The target was an NAD(P)-binding protein from the fungal class Dothideomycetes, possibly a single domain of it. Its site consisted mostly of loops, with a few helical residues, and mixed hydrophobic side chains with polar and charged ones.

Target sequence: MAPQTETAVITGGSSGMGLAVAQALAKRGGWKLHLLDLRPSLEEVKNSTFHKVNVTEYDSLAAVFQKAFDSDGRIDFVFGNAGIVERFNFYEAHPTGKPPSPPDLTVVDINLKAVIHTSWLAQHYFRQSKESTNKTLCLTASVGGLYRCQVSPSYCATKHGVVGLMRSIANYYYDDPDINARVNSINPGTVRTNLLDAAAWDSFDSDIFVPIEKIVSTVLMLIDGHDVDGSEVGGKPISNGASAHSNGHSGKKLNGKAVELSGTRHYYRDQPPFCDAQMAKTMGDTDRTTYAGS

The starting design was an 87-residue helical minibinder: GAMEIEKEFIEKTKELLDMIKKAKPGSKEDRRILFREFQKLFRIFLEMIDRAFKELSDTEHSEIESFAHFGMWSLINQIDKKSRMPQ

Predicted structure:
């Protein structure tokens, strides 16, 4: 029996990138949307249900996945998007004479632990979604998942962890006939806000911002599984990294891609090449294009 | 409220940007001054995102948090760059 309506579960779905993706899916039609957040959106999202969830509370998160599956009989898309920035100054000096109090690691709980839990739950319901033929998990990382971030070391560690998780599970999820899901991450650069007035923007070089529309089109591209042609497709990565490997021209669907978003462009960022043939062999990879020398 | 802290963050950001422009390239003393001012701004940043979370919609909070994070990232990189320039 052919499925008629696809189901999405979106964490951080009431605001920002999560809401924008939800609105785009609603506009497309053919989607039932489950928006998981602490507070509901002020905007109406067609064919959606709001679920109040703290993603760090596993039983609550799991209950919502089960409720969505009980309601719809399938889960086709999971967007692991909830996240926060650093909540402490990593470099703050503290009085001598005793150990300092521990930092607030809520950023680890939300950005990494909860994303691992979301990926764990997505797998469970993908196995049960027998009518779904195009299952996708997308995880929100950051450019801080690819590059160092001096101001936010713990945030950066969590976003590197998300990229590591995505790369680690993508082939197993895709190749397992019961799971049969693609897994990718988006790695956005800076998003514009109304925080600073126009004069402050002149000092920051305002041309570096990623519009929300580019984030949405990239997530939709990952759901559809194929790169799109046109002005939104980025070039090769800037030369401080290895040549990108892309499977867009091979006819294969996009899987295991860390997609960097810079301005209005996107780029596929592969893991670093293995340092030599012995390391490639250790990792079970005999493809000579996967190690140094590109 | 959140609006007052946002204005303070913006004002201090502008002040620190101006200080970076005026700093002597490669000066260890100017680097120390700039990082001290950055630490003061970091305290304002943390208070601002905490208040925004408590007082604003998720959309407004998310936008403020994202931009303030970028501002902090940009400022520390500019301080580092100025400090590494030849004297």
């Amino acid at each position: 029996m052919a499925p008629q309506t696809e189901t999405a579960v979106i964490t951080g779905g009431s605001s920002g990138m999560g809401l924008a993706v939800a609105q785009a899916l609603a506009k497309r039609g053919g989607w039932k949307l489950h928006l998981l957040d602490l507070r509901p959106s002020l905007e109406e999202v067609k064919n959606s249900t709001f679920h109040k969830v703290n993603v760090t509370e596993y039983d609550s998160l799991a209950a919502v996945f089960q409720k969505a599956f009980d309601s719809d009989g399938r889960i086709d898309f999971v967007f692991g998007n909830a996240g926060i920035v650093e909540r402490f100054n990593f470099y703050e000096a503290h009085p001598t004479g005793k150990p300092p109090s521990p930092p607030d690691l809520t950023v680890v709980d939300i950005n990494l632990k909860a994303v691992i839990h979301t990926s764990w739950l997505a797998q469970h319901y993908f196995r049960q979604s027998k009518e779904s033929t195009n299952k996708t998990l997308c995880l929100t990382a950051s450019v801080g998942g690819l590059y160092r971030c001096q101001v936010s070391p713990s945030y950066c560690a969590t976003k590197h962890g998300v990229v590591g998780l995505m790369r680690s599970i993508a082939n197993y999820y895709y190749d397992d006939p019961d799971i049969n899901a693609r897994v990718n991450s988006i790695n956005p650069g800076t998003v514009r806000t109304n925080l600073l007035d126009a004069a402050a923007w002149d000092s920051f070089d305002s041309d570096i911002f990623v519009p929300i529309e580019k984030i949405v089109s990239t997530v939709l591209m990952l759901i559809d599984g194929h790169d799109v042609d046109g002005s939104e497709v980025g070039g090769k990565p800037i030369s401080n990294g290895a040549s990108a490997h892309s499977n867009g021209h091979s006819g294969k669907k996009l899987n295991g891609k860390a997609v960097e978003l810079s301005g209005t462009r996107h780029y596929y960022r592969d893991q670093p090449p293995f340092c030599d043939a012995q390391m490639a062999k250790t990792m079970g990879d005999t493809d000579r294009t996967t190690y140094a020398g590109s | 409220g959140a609006m007052e802290i946002e204005k303070e963050f913006i004002e201090k950001t502008k002040e620190l940007l101006d200080m970076i422009k005026k700093a002597k390239p490669g000066s260890k003393e100017d680097r120390r001054i700039l990082f001290r001012e950055f630490q003061k701004l970091f305290r304002i940043f943390l208070e601002m995102i905490d208040r925004a979370f408590k007082e604003l919609s998720d959309t407004e909070h998310s936008e403020i948090e994202s931009f303030a994070h970028f501002g902090m990232w940009s400022l520390i990189n500019q301080i580092d760059k100025k400090s590494r320039m030849p004297q």

All structures and binding outcomes described here were computed predictions, not measurements. Each round mutated the parent sequence, meaning the best design up to that point, and was judged against it.

## Round 1: Gln39Asp + Ile76Phe

In the starting binder, Gln39 in helix 2 hydrogen-bonded to target Asn89, and Ile76 in helix 3 rested against target Gln150. In simulations of the complex, the Gln39Asp + Ile76Phe variant was predicted to bind more favorably than the start, and it became the parent sequence.

Asp39 kept the hydrogen bond, while Phe76 reached target Tyr91 and Val151 as well as Gln150. Binder Arg43 gained a salt bridge to target Glu92, although some hydrophobic contacts elsewhere were lost. The broader aromatic side chain plausibly helped, but neither mutation was tested alone.

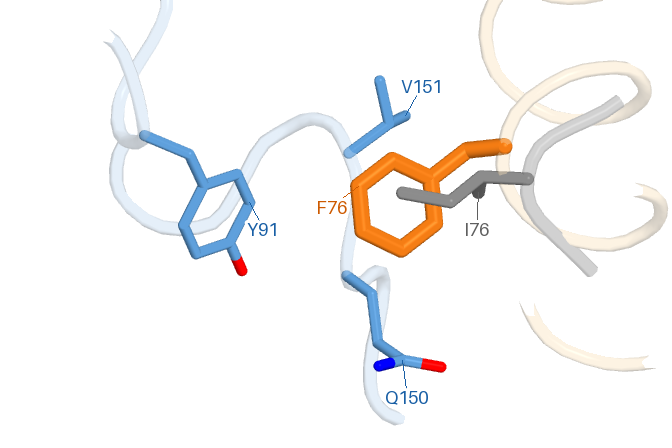
Ile76Phe beside target Tyr91, Gln150 and Val151, with the old side chain gray, the new one orange and target residues blue. Each close-up shows one of several predicted models, with close polar atoms joined by dashes; the text goes by what most predictions agree on, which may be fewer bonds.

## Round 2: Lys54Gly + Glu60Met

Binder Lys54 in helix 2 only grazed target Arg39, and Glu60 in helix 3 had no stable partner on the target. With Lys54Gly + Glu60Met, predicted binding ended up worse, and the pair was discarded.

Met60 met target Leu195, whereas Gly54 made no lasting contact. Glycine may have destabilized its helix enough to outweigh the added packing.

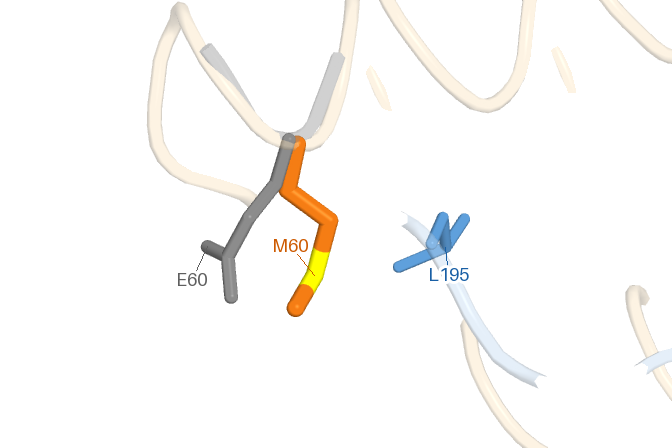
Glu60Met with target Leu195.

## Round 3: Gly71Val

Gly71, in binder helix 3, lay just within reach of target Phe204. Gly71Val rendered the binder more potent in the prediction and was carried forward.

Valine settled against the Phe204 ring, and binder Trp73 gained contact with target Cys149. The added side chain probably filled a gap and buried hydrophobic surface that glycine had left uncovered.

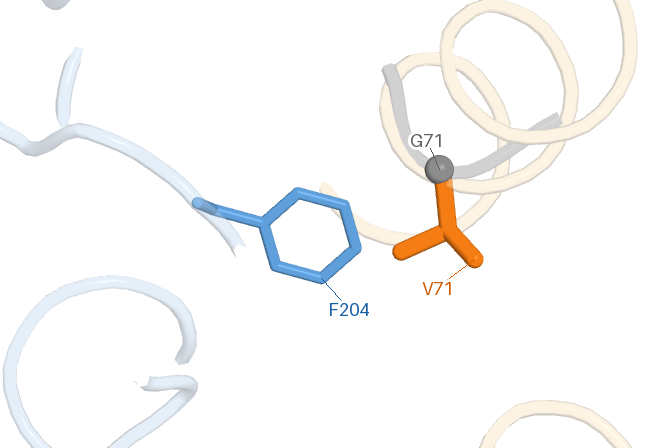
Gly71Val with target Phe204.

## Round 4: Glu65Leu

Binder Glu65 in helix 3 lay against target Val85, hydrogen-bonded to its backbone and formed a salt bridge with target Arg87. After Glu65Leu, the binder was predicted to hold the target more loosely than the parent sequence, which was retained.

Leucine made neither polar interaction and only brushed Val85. Helix 2 gained some hydrophobic contacts, but these apparently could not replace a carboxylate that engaged both a backbone and a positive charge.

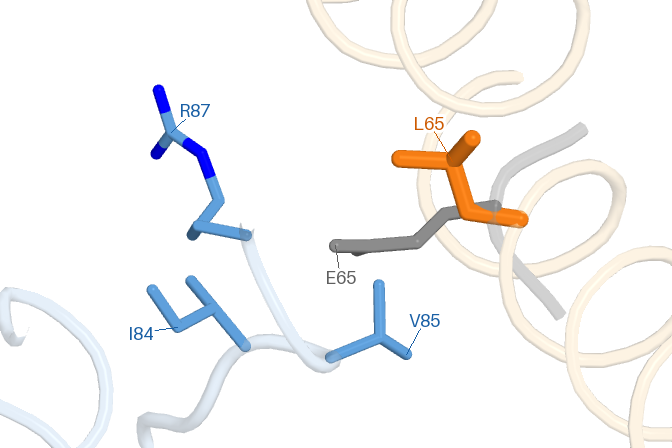
Glu65Leu with target Ile84, Val85 and Arg87.

## Round 5: Phe53Glu + Met72Phe

Binder Phe53 in helix 2 leaned on target Leu38 and hydrogen-bonded through its backbone to target Arg39, while Met72 in helix 3 skimmed target Val151. Built from the parent sequence, the Phe53Glu + Met72Phe variant was the weaker predicted binder and was set aside.

Glu53 exchanged those contacts for a salt bridge to target Arg87, and Phe72 remained marginal. Binder Glu65 also lost its hydrogen bond to target Val85, so competition between two glutamates for one arginine may have compounded the lost packing.

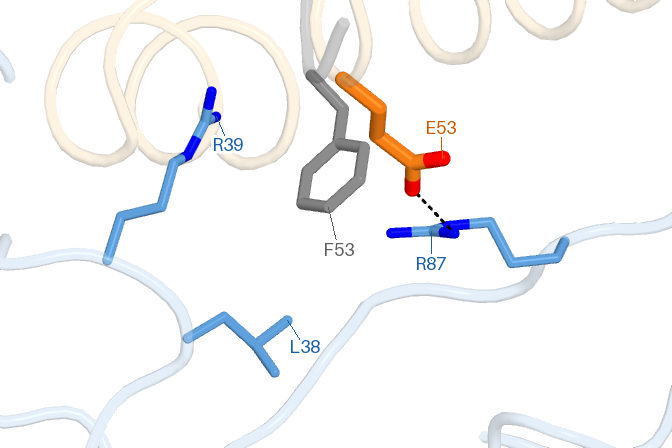
Phe53Glu with target Leu38, Arg39 and Arg87.

## Round 6: Phe45Asp + Glu65Ser

Binder Phe45 in helix 2 lightly touched target Val85 and Glu86, on the loop where binder Glu65 held Val85 and Arg87. In the modelled complex, Phe45Asp + Glu65Ser was predicted to bind far less favorably than the parent sequence and was dropped.

Neither new residue engaged the target consistently, and binder Ile10 and Thr13 lost contact with target Trp201. Serine was probably too short to replace glutamate, and a charge at position 45 may also have disturbed the binder's own packing.

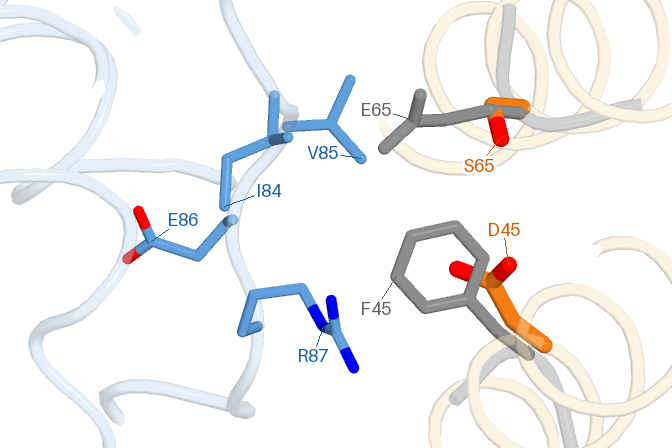
Phe45Asp + Glu65Ser with target Ile84, Val85, Glu86 and Arg87.

## Round 7: Phe42Ile + Glu63Tyr

Binder Phe42 in helix 2 contacted target Phe88 and Asn89, and Glu63 in helix 3 contacted target Thr193. With Phe42Ile + Glu63Tyr, computed binding came out worse, so the parent sequence stood.

Tyr63 added target Gly16 and Leu195, but Ile42 no longer reached Phe88, and the salt bridge from binder Arg43 to target Glu92 disappeared. The losses along helix 2 may have dominated, although the two mutations were not separated.

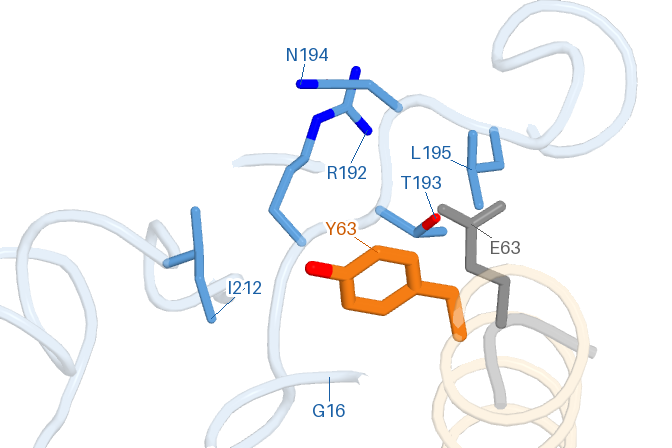
Glu63Tyr with nearby target residues, including Gly16, Thr193 and Leu195.

## Round 8: Asp58Pro

Asp58, at the start of binder helix 3, formed a salt bridge with target Arg39 but also sat near the negatively charged target Asp37. Asp58Pro made the design a more potent binder in the model and joined the parent sequence.

Proline fitted against target Ser14 and Arg39. Relief of charge repulsion probably outweighed the lost salt bridge, and proline is generally well tolerated in a helix's first turn.

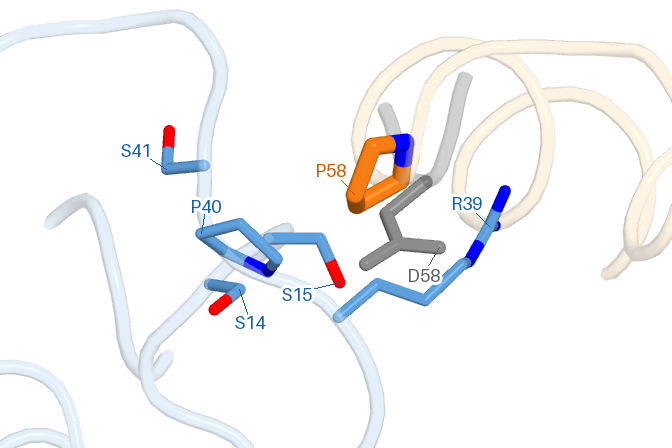
Asp58Pro with target Ser14, Ser15, Arg39, Pro40 and Ser41.

## Round 9: Ile49Leu + Arg51Gln

In binder helix 2, Ile49 lay against target Arg87, while Arg51 had no persistent target contact. After Ile49Leu + Arg51Gln, the binder was expected to hold on about as tightly as the parent sequence, and neither mutation was kept.

Leu49 only grazed target Val85, and Gln51 stayed out of the interface. The packing of isoleucine against Arg87 therefore seemed dispensable.

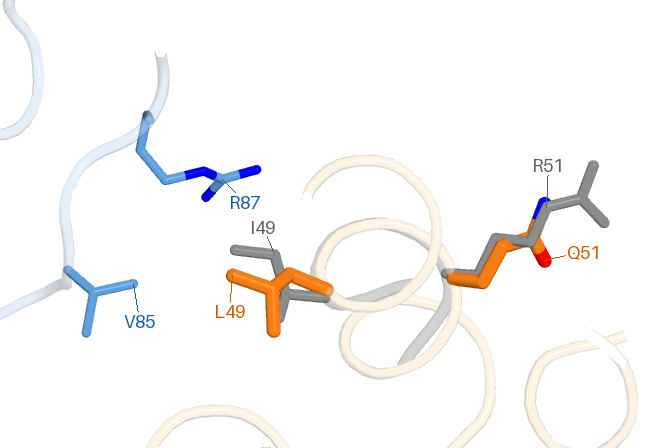
Ile49Leu + Arg51Gln with target Val85 and Arg87.

## Round 10: Pro58Leu

Binder Pro58 touched target Ser14 and Arg39. The Pro58Leu variant was predicted to be neither stronger nor weaker than the parent sequence, so proline stayed.

Leucine contacted target Asp37 and Arg39, while binder Phe53 lost its packing against that arginine. The similar showing of two very different uncharged residues suggested that removing aspartate had mattered more than the proline ring itself.

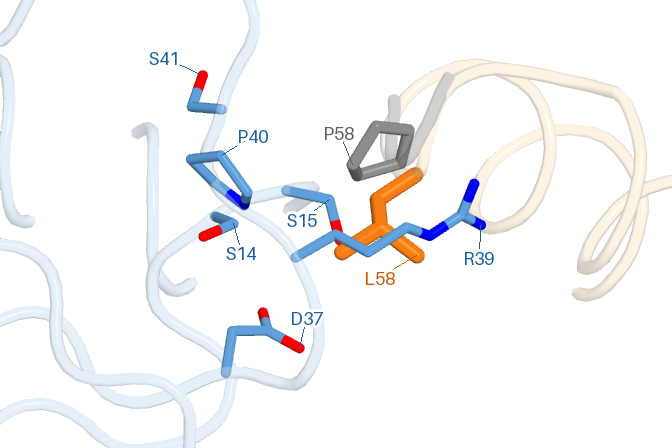
Pro58Leu with nearby target residues, including Ser14, Asp37 and Arg39.

## Round 11: Ile49Leu

Binder Ile49, which rested on target Arg87, was next mutated alone. In simulations, the Ile49Leu variant was predicted to bind about as favorably as the parent sequence and was not adopted.

Leucine made only glancing contact with target Val85 and Arg87. As in round 9, the branching of this hydrophobic side chain appeared to matter little.

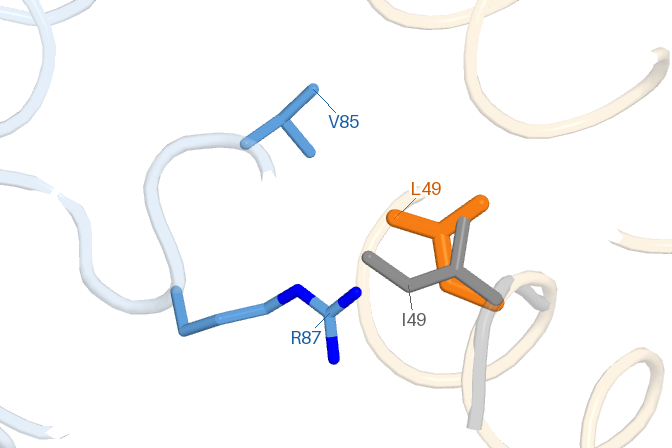
Ile49Leu with target Val85 and Arg87.

## Round 12: Glu63Asp

In the parent sequence, Glu63 now lay against target Thr193 and Leu195. With Glu63Asp, modelled binding ended up about as good as before, and glutamate was retained.

The shorter aspartate kept Thr193 but lost Leu195, which suggested that the latter contact contributed little.

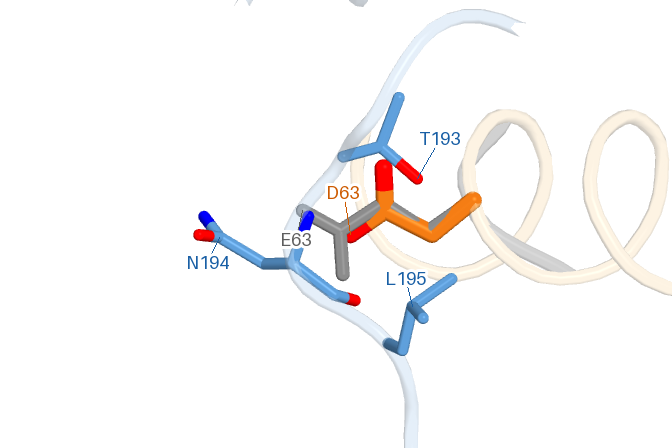
Glu63Asp with target Thr193, Asn194 and Leu195.

## Round 13: Leu56Tyr

Leu56, in the loop between binder helices 2 and 3, hydrogen-bonded through its backbone to target Arg39. Leu56Tyr left predicted potency essentially unchanged and was not carried forward.

Tyrosine preserved that bond and added no contacts, as might be expected where the main chain supplied the interaction.

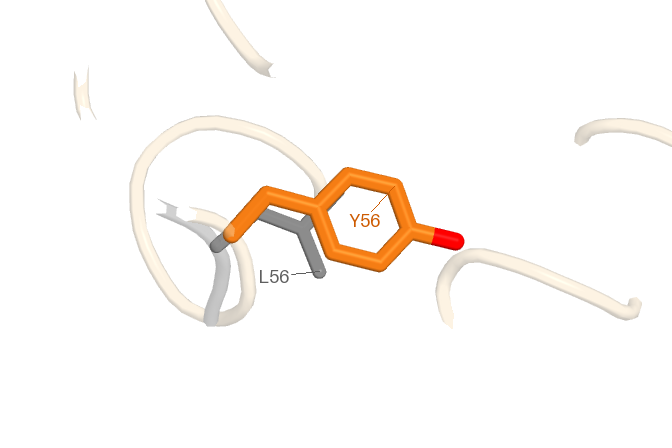
Leu56Tyr, with no target residue close enough to be drawn.

## Round 14: His69Phe

Binder His69 in helix 3 sat against target Val85 and Tyr155 and hydrogen-bonded to target Ser152. After His69Phe, the computed hold on the target was about as tight as that of the parent sequence, which kept histidine.

Phenylalanine touched the same residues without the hydrogen bond. A ring filling this space may have been sufficient, or added hydrophobic burial may have offset the lost bond.

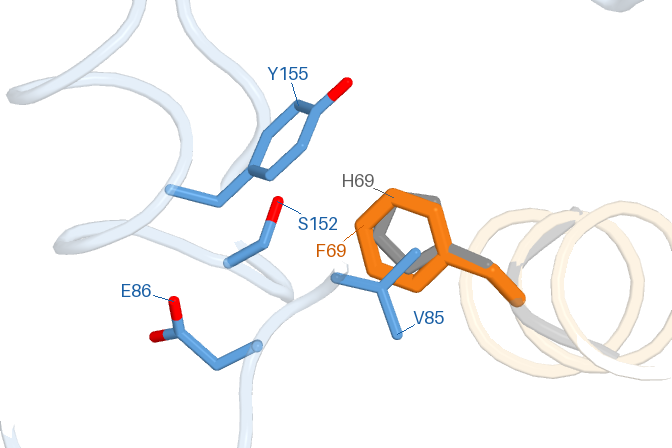
His69Phe with target Val85, Glu86, Ser152 and Tyr155.

## The resulting design

The best design combined Gln39Asp + Asp58Pro + Gly71Val + Ile76Phe. It was predicted to bind far better than the start, with a confidently modelled interface.

Final sequence: GAMEIEKEFIEKTKELLDMIKKAKPGSKEDRRILFREFDKLFRIFLEMIDRAFKELSPTEHSEIESFAHFVMWSLFNQIDKKSRMPQ

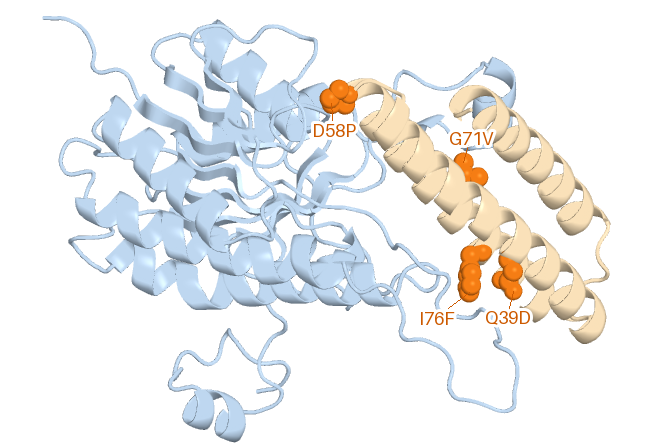
The whole final complex, with the target pale blue, the binder pale orange and side chains that differ from the start as orange spheres.

The predictions favored a binder that covered the target's hydrophobic patches with helix 3. Val71 against target Phe204 was supported on its own, and Phe76 against target Tyr91, Gln150 and Val151 only together with binder Asp39. Binder Phe70 also packed broadly around target Phe204 but was never varied. Charge preferences were local: glutamate was favored at binder position 65, facing target Val85 and Arg87, and an uncharged residue at position 58, near target Asp37. Binder position 69 accepted either ring tested, and positions 49, 51, 56 and 63 tolerated leucine, glutamine, tyrosine and aspartate, respectively.

The predictions argued against removing the binder's Glu65 carboxylate or returning to aspartate at 58. Less directly, through paired mutations, they favored keeping Phe42, Phe45 and Phe53 in helix 2 and avoiding glycine at 54.